# Working through a minibinder for a HicB family antitoxin

The target is a bacterial HicB family antitoxin from a type II toxin-antitoxin system.

Target sequence: MQQAYTAVVKREAGAWIGWIEEVPGVNCQEATREELLESLRVTLAEAIEFNRADAIDAAGHGFEELPIAV

Starting binder: MTPEEIGKELAKVVFEIFEKHGVTPEQPGLALVPREELDEVLEKFRSIPKEELEKIIEYFRKNPKLKTLAIQLLHLLR

All structures and changes in binding described here are computational predictions, not experimental observations.

## Trial 1

Problem: The starting binder is the first template, the best design so far. How does R61V+L74W, in its third and fourth helices, compare?

Solution: The pair ranks about level, so the template stays. Valine keeps arginine's contact with target F50 but gives up its hydrogen bond to target A53 and salt bridges to target D54 and D57. Tryptophan, like leucine, lies against target E46 and F50, and adds a hydrogen bond to E46. Binder K62 also pairs with target D57, so gains and losses may cancel.

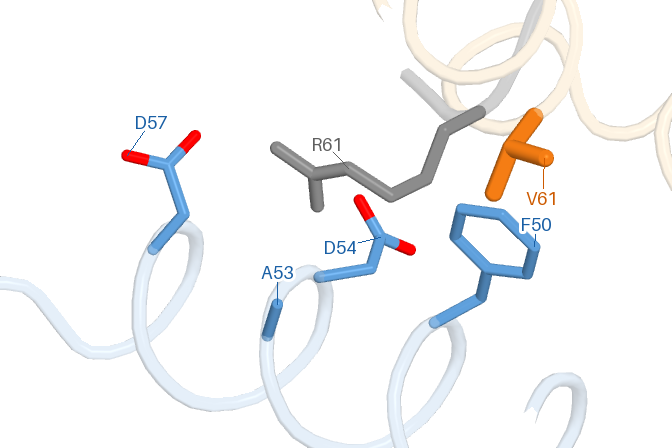
R61V near target F50, A53, D54 and D57, with the old side chain gray, the new one orange and target residues blue. Dashes in these pictures mark polar contacts in a single prediction; the discussion ignores those that don't recur across predictions.

## Trial 2

Problem: What does G29V do in the loop before the binder's second helix?

Solution: The prediction is essentially unchanged, and G29 stays. Glycine and valine both only graze target W19 and N27, suggesting that the added side chain finds little to grip.

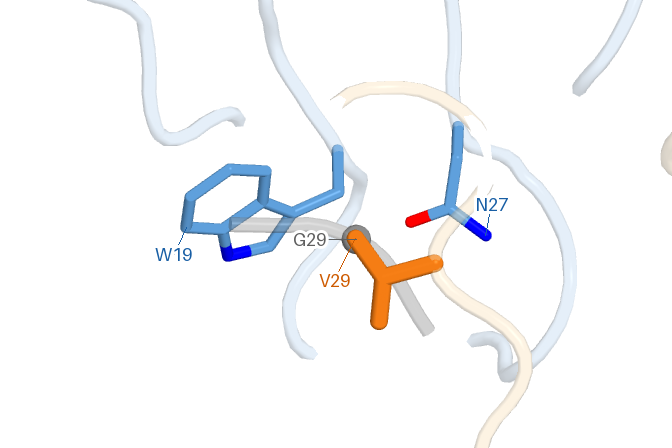
G29V beside target W19 and N27.

## Trial 3

Problem: R78Y makes the binder's last residue aromatic. How does it fare?

Solution: It ranks lower and is dropped. Arginine hydrogen-bonds to T43 and forms a salt bridge with E46, both on a target helix. The tyrosine variant cannot be placed reliably, but losing the positive charge opposite the glutamate is a plausible cost.

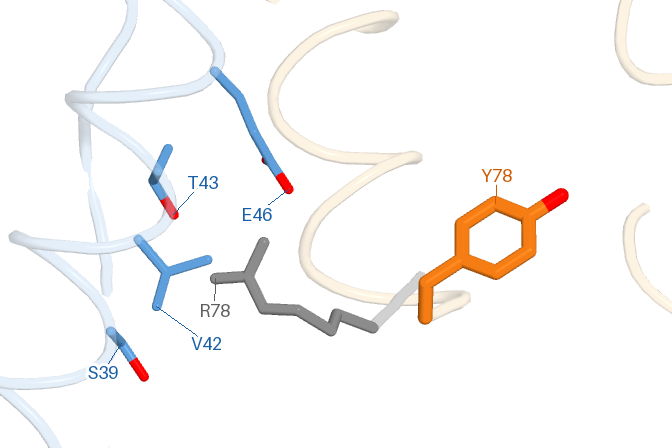
R78Y with target S39, V42, T43 and E46.

## Trial 4

Problem: Q27Y+I71P changes the binder's loop and fourth helix together. What follows?

Solution: The pair comes out ahead in the prediction and becomes the template. Binder Q27 has no consistent partner, whereas tyrosine rests against target W19, a broad aromatic surface suited to another ring. Binder I71 touches target G25, V26 and A47; proline meets target A47 and F50. The binder's loop also gains backbone hydrogen bonds, from P25 to target N27 and from E26 to target G25. A better seated loop may explain the gain, though neither replacement is tested alone.

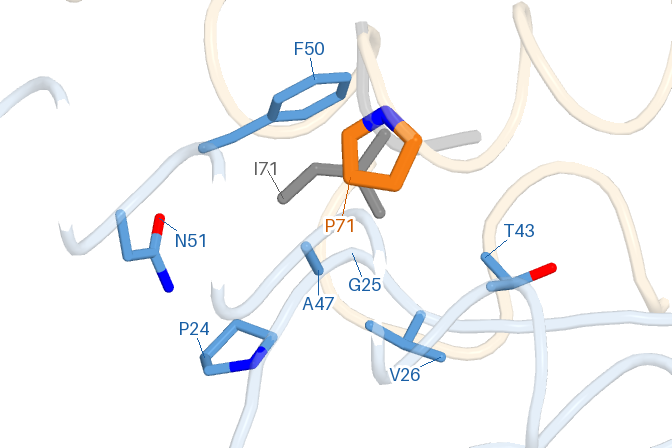
I71P among target residues including G25, V26, A47 and F50.

## Trial 5

Problem: What happens when A31F enlarges a side chain in the binder's loop?

Solution: It is expected to reduce affinity sharply, so alanine stays. Binder A31 sits against target N27 and C28 while its backbone hydrogen-bonds to target Q29. No dependable binding arrangement emerges with phenylalanine, whose ring is probably too large for a position so close to the target strand.

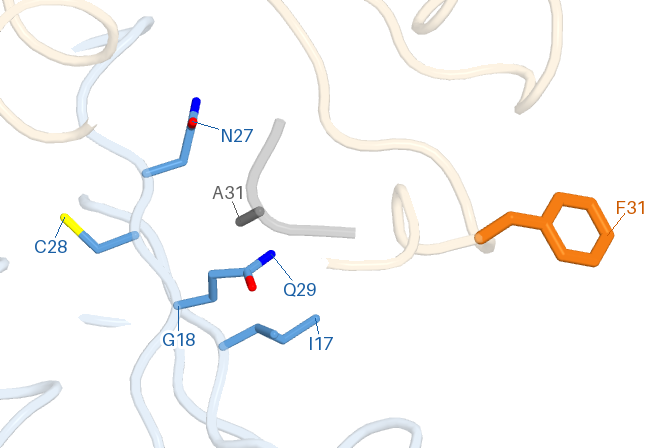
A31F laid onto the earlier design's pose, near target I17, G18, N27, C28 and Q29.

## Trial 6

Problem: P28I exchanges a proline in the binder's loop for a branched hydrophobic residue. Where does it rank?

Solution: It ranks far lower and is discarded. Proline rests on target W19, while the variant's placement is uncertain. Isoleucine is also nonpolar, so the missing feature may be proline's ring shape or its restraint on the backbone.

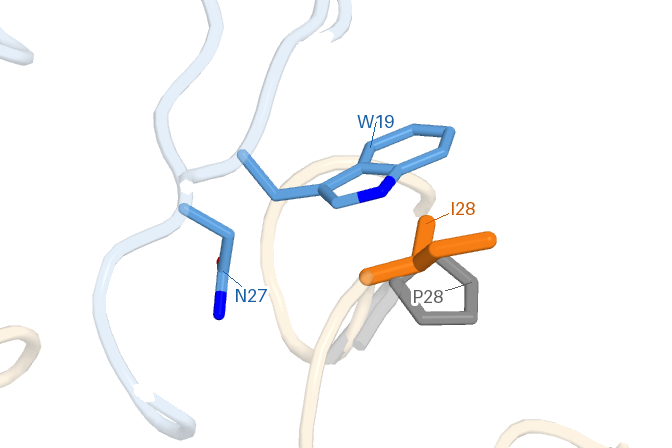
P28I near target W19 and N27.

## Trial 7

Problem: How does P28T, a small polar residue at the same binder position, compare with the template?

Solution: It is computed to be unfavorable, and proline remains. Threonine still touches target W19, but the backbone hydrogen bond to target N27 shifts from binder E26 to Y27. This suggests that proline helps set the loop's shape as well as covering the tryptophan.

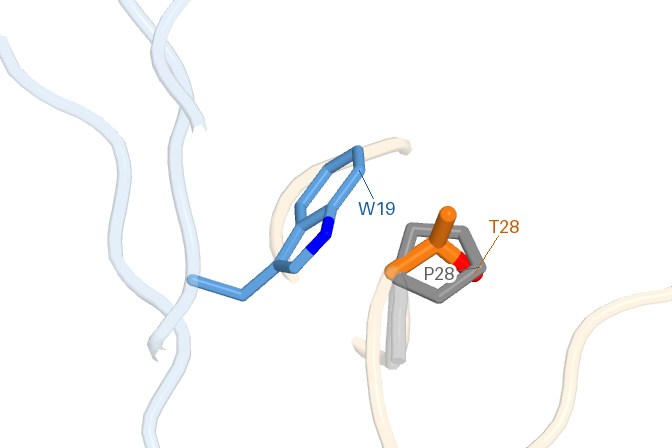
P28T against target W19.

## Trial 8

Problem: K67R exchanges one positive residue for another in the binder's fourth helix. What is the effect?

Solution: The replacement is expected to enhance affinity and joins the template. Both residues form a salt bridge with target D54, while contacts from binder A70 to target F50 and binder P71 to target A47 disappear. Arginine's broad charged group offers more ways to hydrogen-bond, but these contacts do not clearly explain the gain.

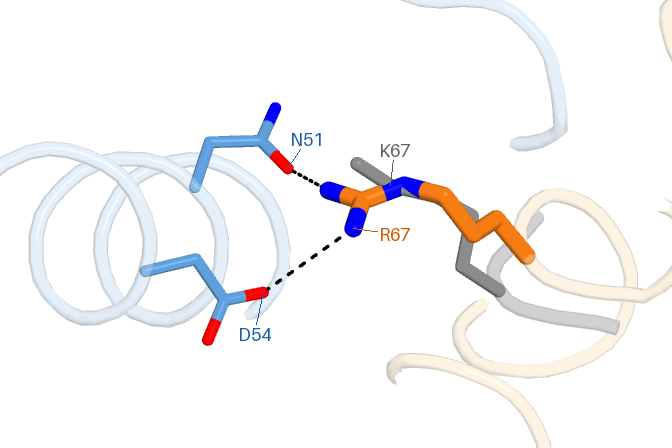
K67R with target N51 and D54.

## Trial 9

Problem: E26P+P28I adds a proline to the binder's loop and removes another. How does the pair do?

Solution: It comes out far behind in the prediction and is not kept. Binder P26 preserves the contacts with target P24, G25 and N27, and binder I28 still meets target W19. A backbone hydrogen bond to target N27 is lost at binder P25 and gained at binder A31. Altered loop geometry may be responsible, but this trial cannot divide the cost between the replacements.

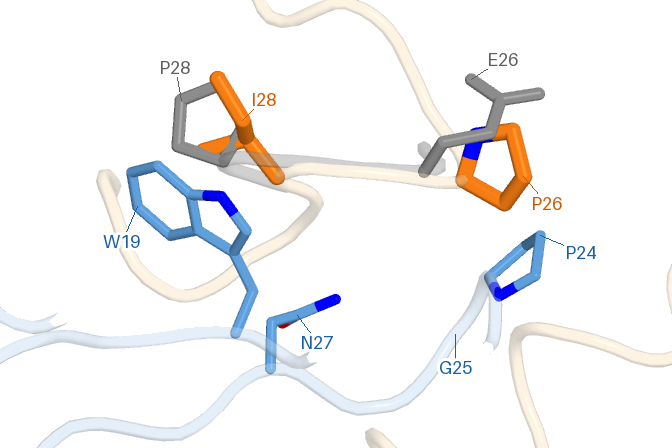
E26P+P28I with target W19, P24, G25 and N27.

## Trial 10

Problem: What does P28I do alone, now that the template carries R67?

Solution: It again ranks far lower, leaving the template unchanged. With proline no longer against target W19, the binder has no well-defined placement. Arginine at binder position 67 evidently does not compensate.

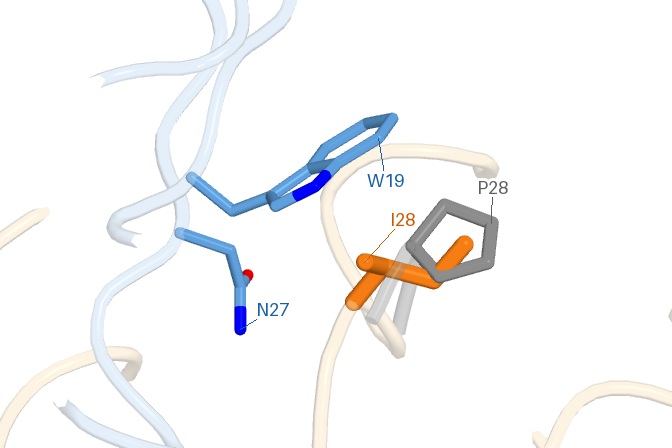
P28I beside target W19 and N27.

## Trial 11

Problem: L30F puts an aromatic ring in the binder's loop. What results?

Solution: It is computed to be unfavorable, so leucine stays. The backbone of binder L30 hydrogen-bonds to target Q29, which phenylalanine only brushes. Neighboring binder A31 gains target I17 but loses its contacts with target N27, C28 and Q29. The ring may pull this stretch away from its partner strand.

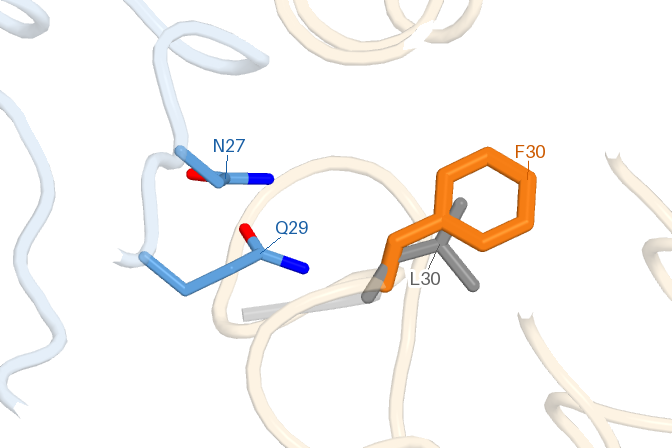
L30F near target N27 and Q29.

## Trial 12

Problem: How does the binder fare with E26P by itself?

Solution: Affinity is expected to fall steeply, and glutamate is retained. Proline keeps contact with target P24 and N27 but loses the backbone hydrogen bond to target G25. Binder Y27 finds new partners, while binder P25, H75 and R78 lose hydrogen bonds. The bond from binder P25 to target N27 vanishes in trial 9 too, suggesting that proline here distorts the adjoining backbone.

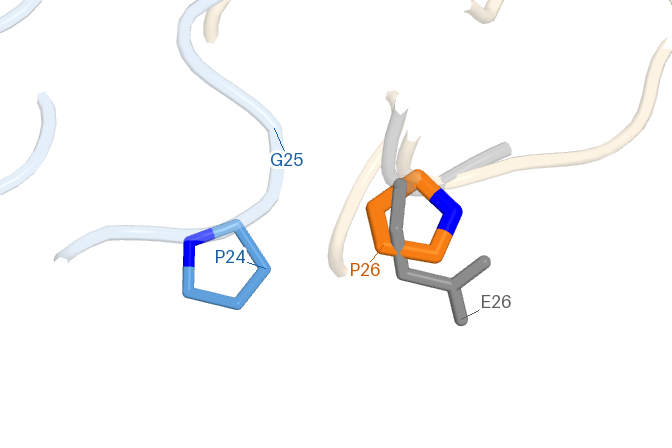
E26P beside target P24 and G25.

## Trial 13

Problem: L32I moves a side-chain branch in the binder's loop. What does the prediction show?

Solution: The variant comes out far behind and is set aside. Leucine lies against target E12, whereas isoleucine only skims target I17, and binder H75 loses its hydrogen bond to the backbone of target Q29. Branching nearer the backbone may fit this loop poorly despite the unchanged size.

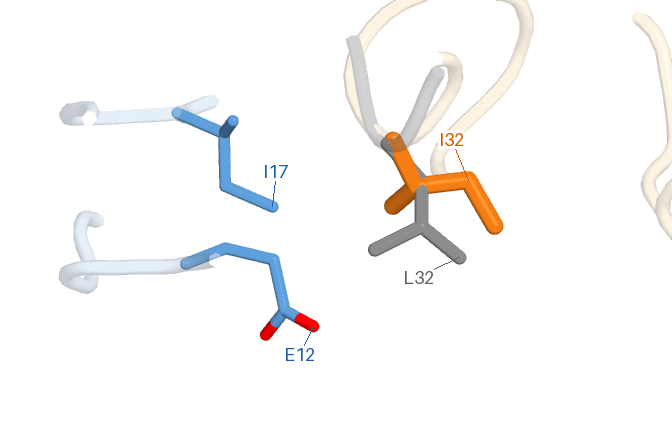
L32I with target E12 and I17.

## Trial 14

Problem: T68R brings a long, charged side chain to the binder's fourth helix. Where does it rank?

Solution: It ranks far lower, so threonine stays. Binder T68 nestles against P24 and G25 in a target loop. The variant cannot be positioned with confidence; those small, uncharged residues probably offer arginine little room and no charge partner.

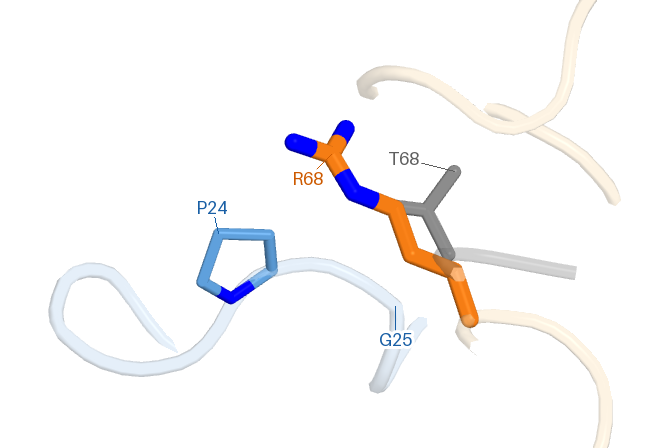
T68R near target P24 and G25.

## Trial 15

Problem: What comes of combining P28I+L32I in the binder's loop?

Solution: The combination is computed to be strongly unfavorable and is dropped. It removes the proline facing target W19 and the leucine facing target E12, and yields no reliable complex. Each replacement is costly alone, and neither rescues the other.

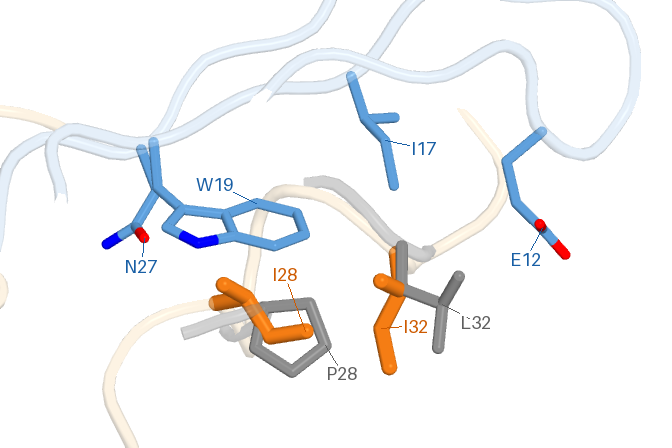
P28I+L32I with target E12, I17, W19 and N27.

## Trial 16

Problem: R35N places a shorter, neutral residue in the binder's second helix. How does it compare?

Solution: It comes out behind in the prediction, and arginine remains. Binder R35 lies along target Q29, which asparagine scarcely reaches. Since glutamine is uncharged, lost length may matter more than lost charge.

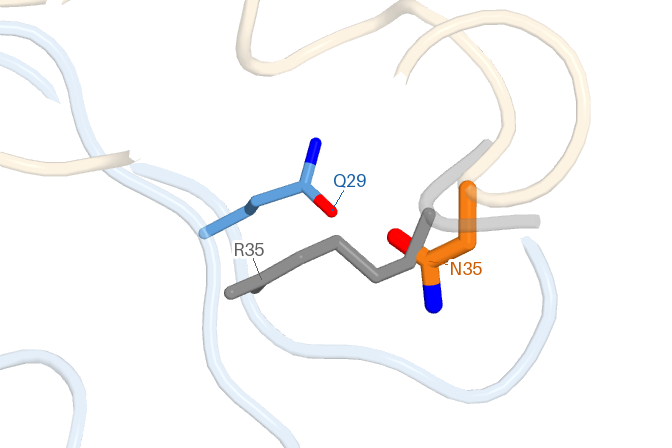
R35N beside target Q29.

## Trial 17

Problem: What happens when R61L makes a position in the binder's third helix hydrophobic?

Solution: The replacement is computed to be favorable and enters the template. Leucine keeps the contact with target F50 and gives up the salt bridge to target D54. A nonpolar side chain may suit the phenyl ring well enough to outweigh that loss. Valine also touches target F50 in trial 1 without a net gain, but it is shorter and comes with L74W on an earlier template.

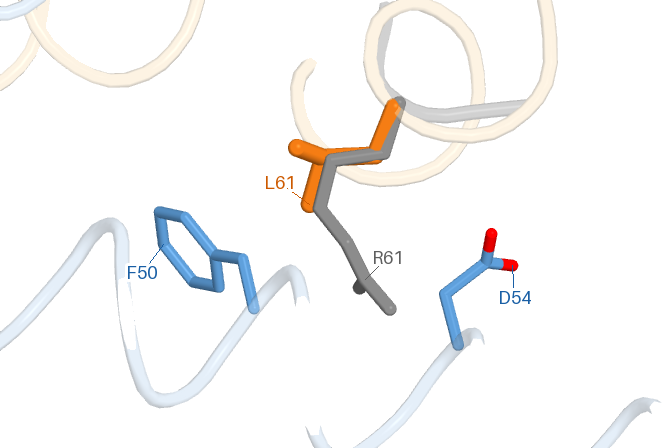
R61L with target F50 and D54.

## Trial 18

Problem: With L61 in the template, what is the effect of L32I?

Solution: It is expected to reduce affinity greatly and is not adopted. Isoleucine keeps leucine's contact with target E12 this time and adds target I17. However, binder P25 loses its hydrogen bond to target N27, and binder E26 lets go of target P24 and G25. As in trial 13, the cost may lie in hydrogen bonds disturbed elsewhere.

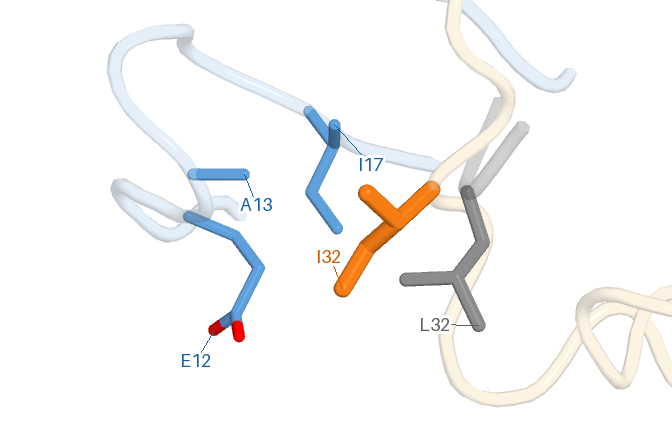
L32I near target E12, A13 and I17.

## Trial 19

Problem: How does P28I fare on this same template?

Solution: It ranks far lower, and proline is kept. Isoleucine also reaches target W19, but the backbone hydrogen bond to target N27 moves from binder E26 to Y27, as it does with threonine. This again points to a role for proline in shaping the loop.

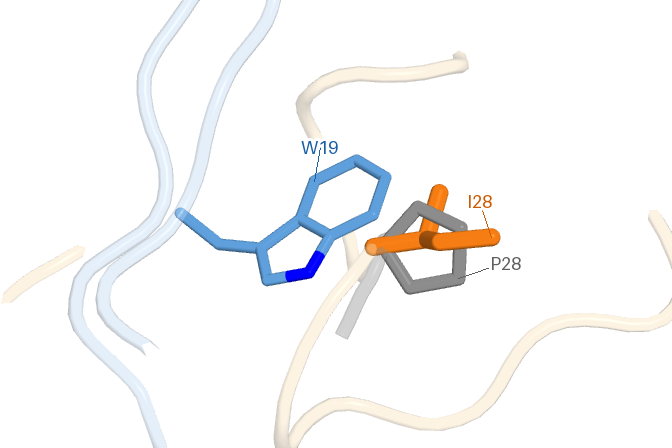
P28I against target W19.

## The best design and what the target wants

The best design is the template from trial 17. It carries Q27Y+R61L+K67R+I71P and ranks far higher than the starting binder, with a confidently predicted interface.

Final binder: MTPEEIGKELAKVVFEIFEKHGVTPEYPGLALVPREELDEVLEKFRSIPKEELEKIIEYFLKNPKLRTLAPQLLHLLR

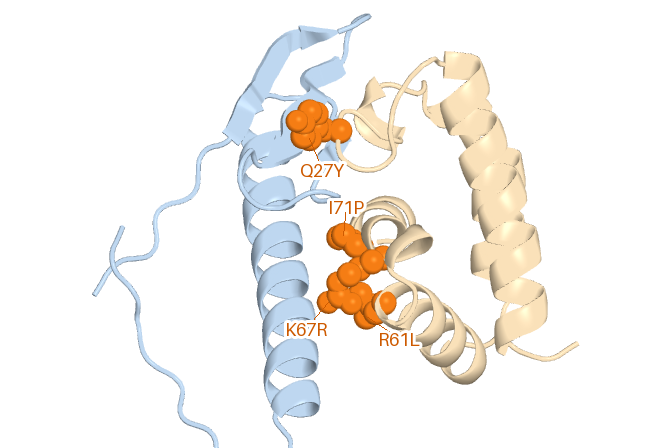
The final complex, with the target pale blue, the binder pale orange and side chains that differ from the start as orange spheres.

The predictions favor a binder loop whose backbone hydrogen-bonds along target G25, N27 and Q29, through binder P25, E26, L30, A31 and V33. Its side chains seem to matter largely for preserving that fit: proline at 28, a small alanine at 31, and leucines at 30 and 32. Binder Y27 joins P28 against target W19, although the tyrosine's benefit cannot be separated from that of I71P.

Along the target helix, the predictions favor nonpolar contact flanked by arginines. Binder L61 and L74 cover target F50, and binder R78 engages target T43 and E46. Binder R67, paired with target D54 when introduced, hydrogen-bonds to target N51 and the F50 backbone in the final model. Elsewhere, compact binder T68 suits target P24 and G25, while binder H75 and the long R35 hydrogen-bond to target Q29.

On the binder, the predictions disfavor proline at 26, residues branched close to the backbone at 28 or 32, added bulk at 30, 31 or 68, asparagine at 35 and tyrosine at 78. Keeping a side-chain contact appears not to be enough when the surrounding backbone hydrogen bonds shift.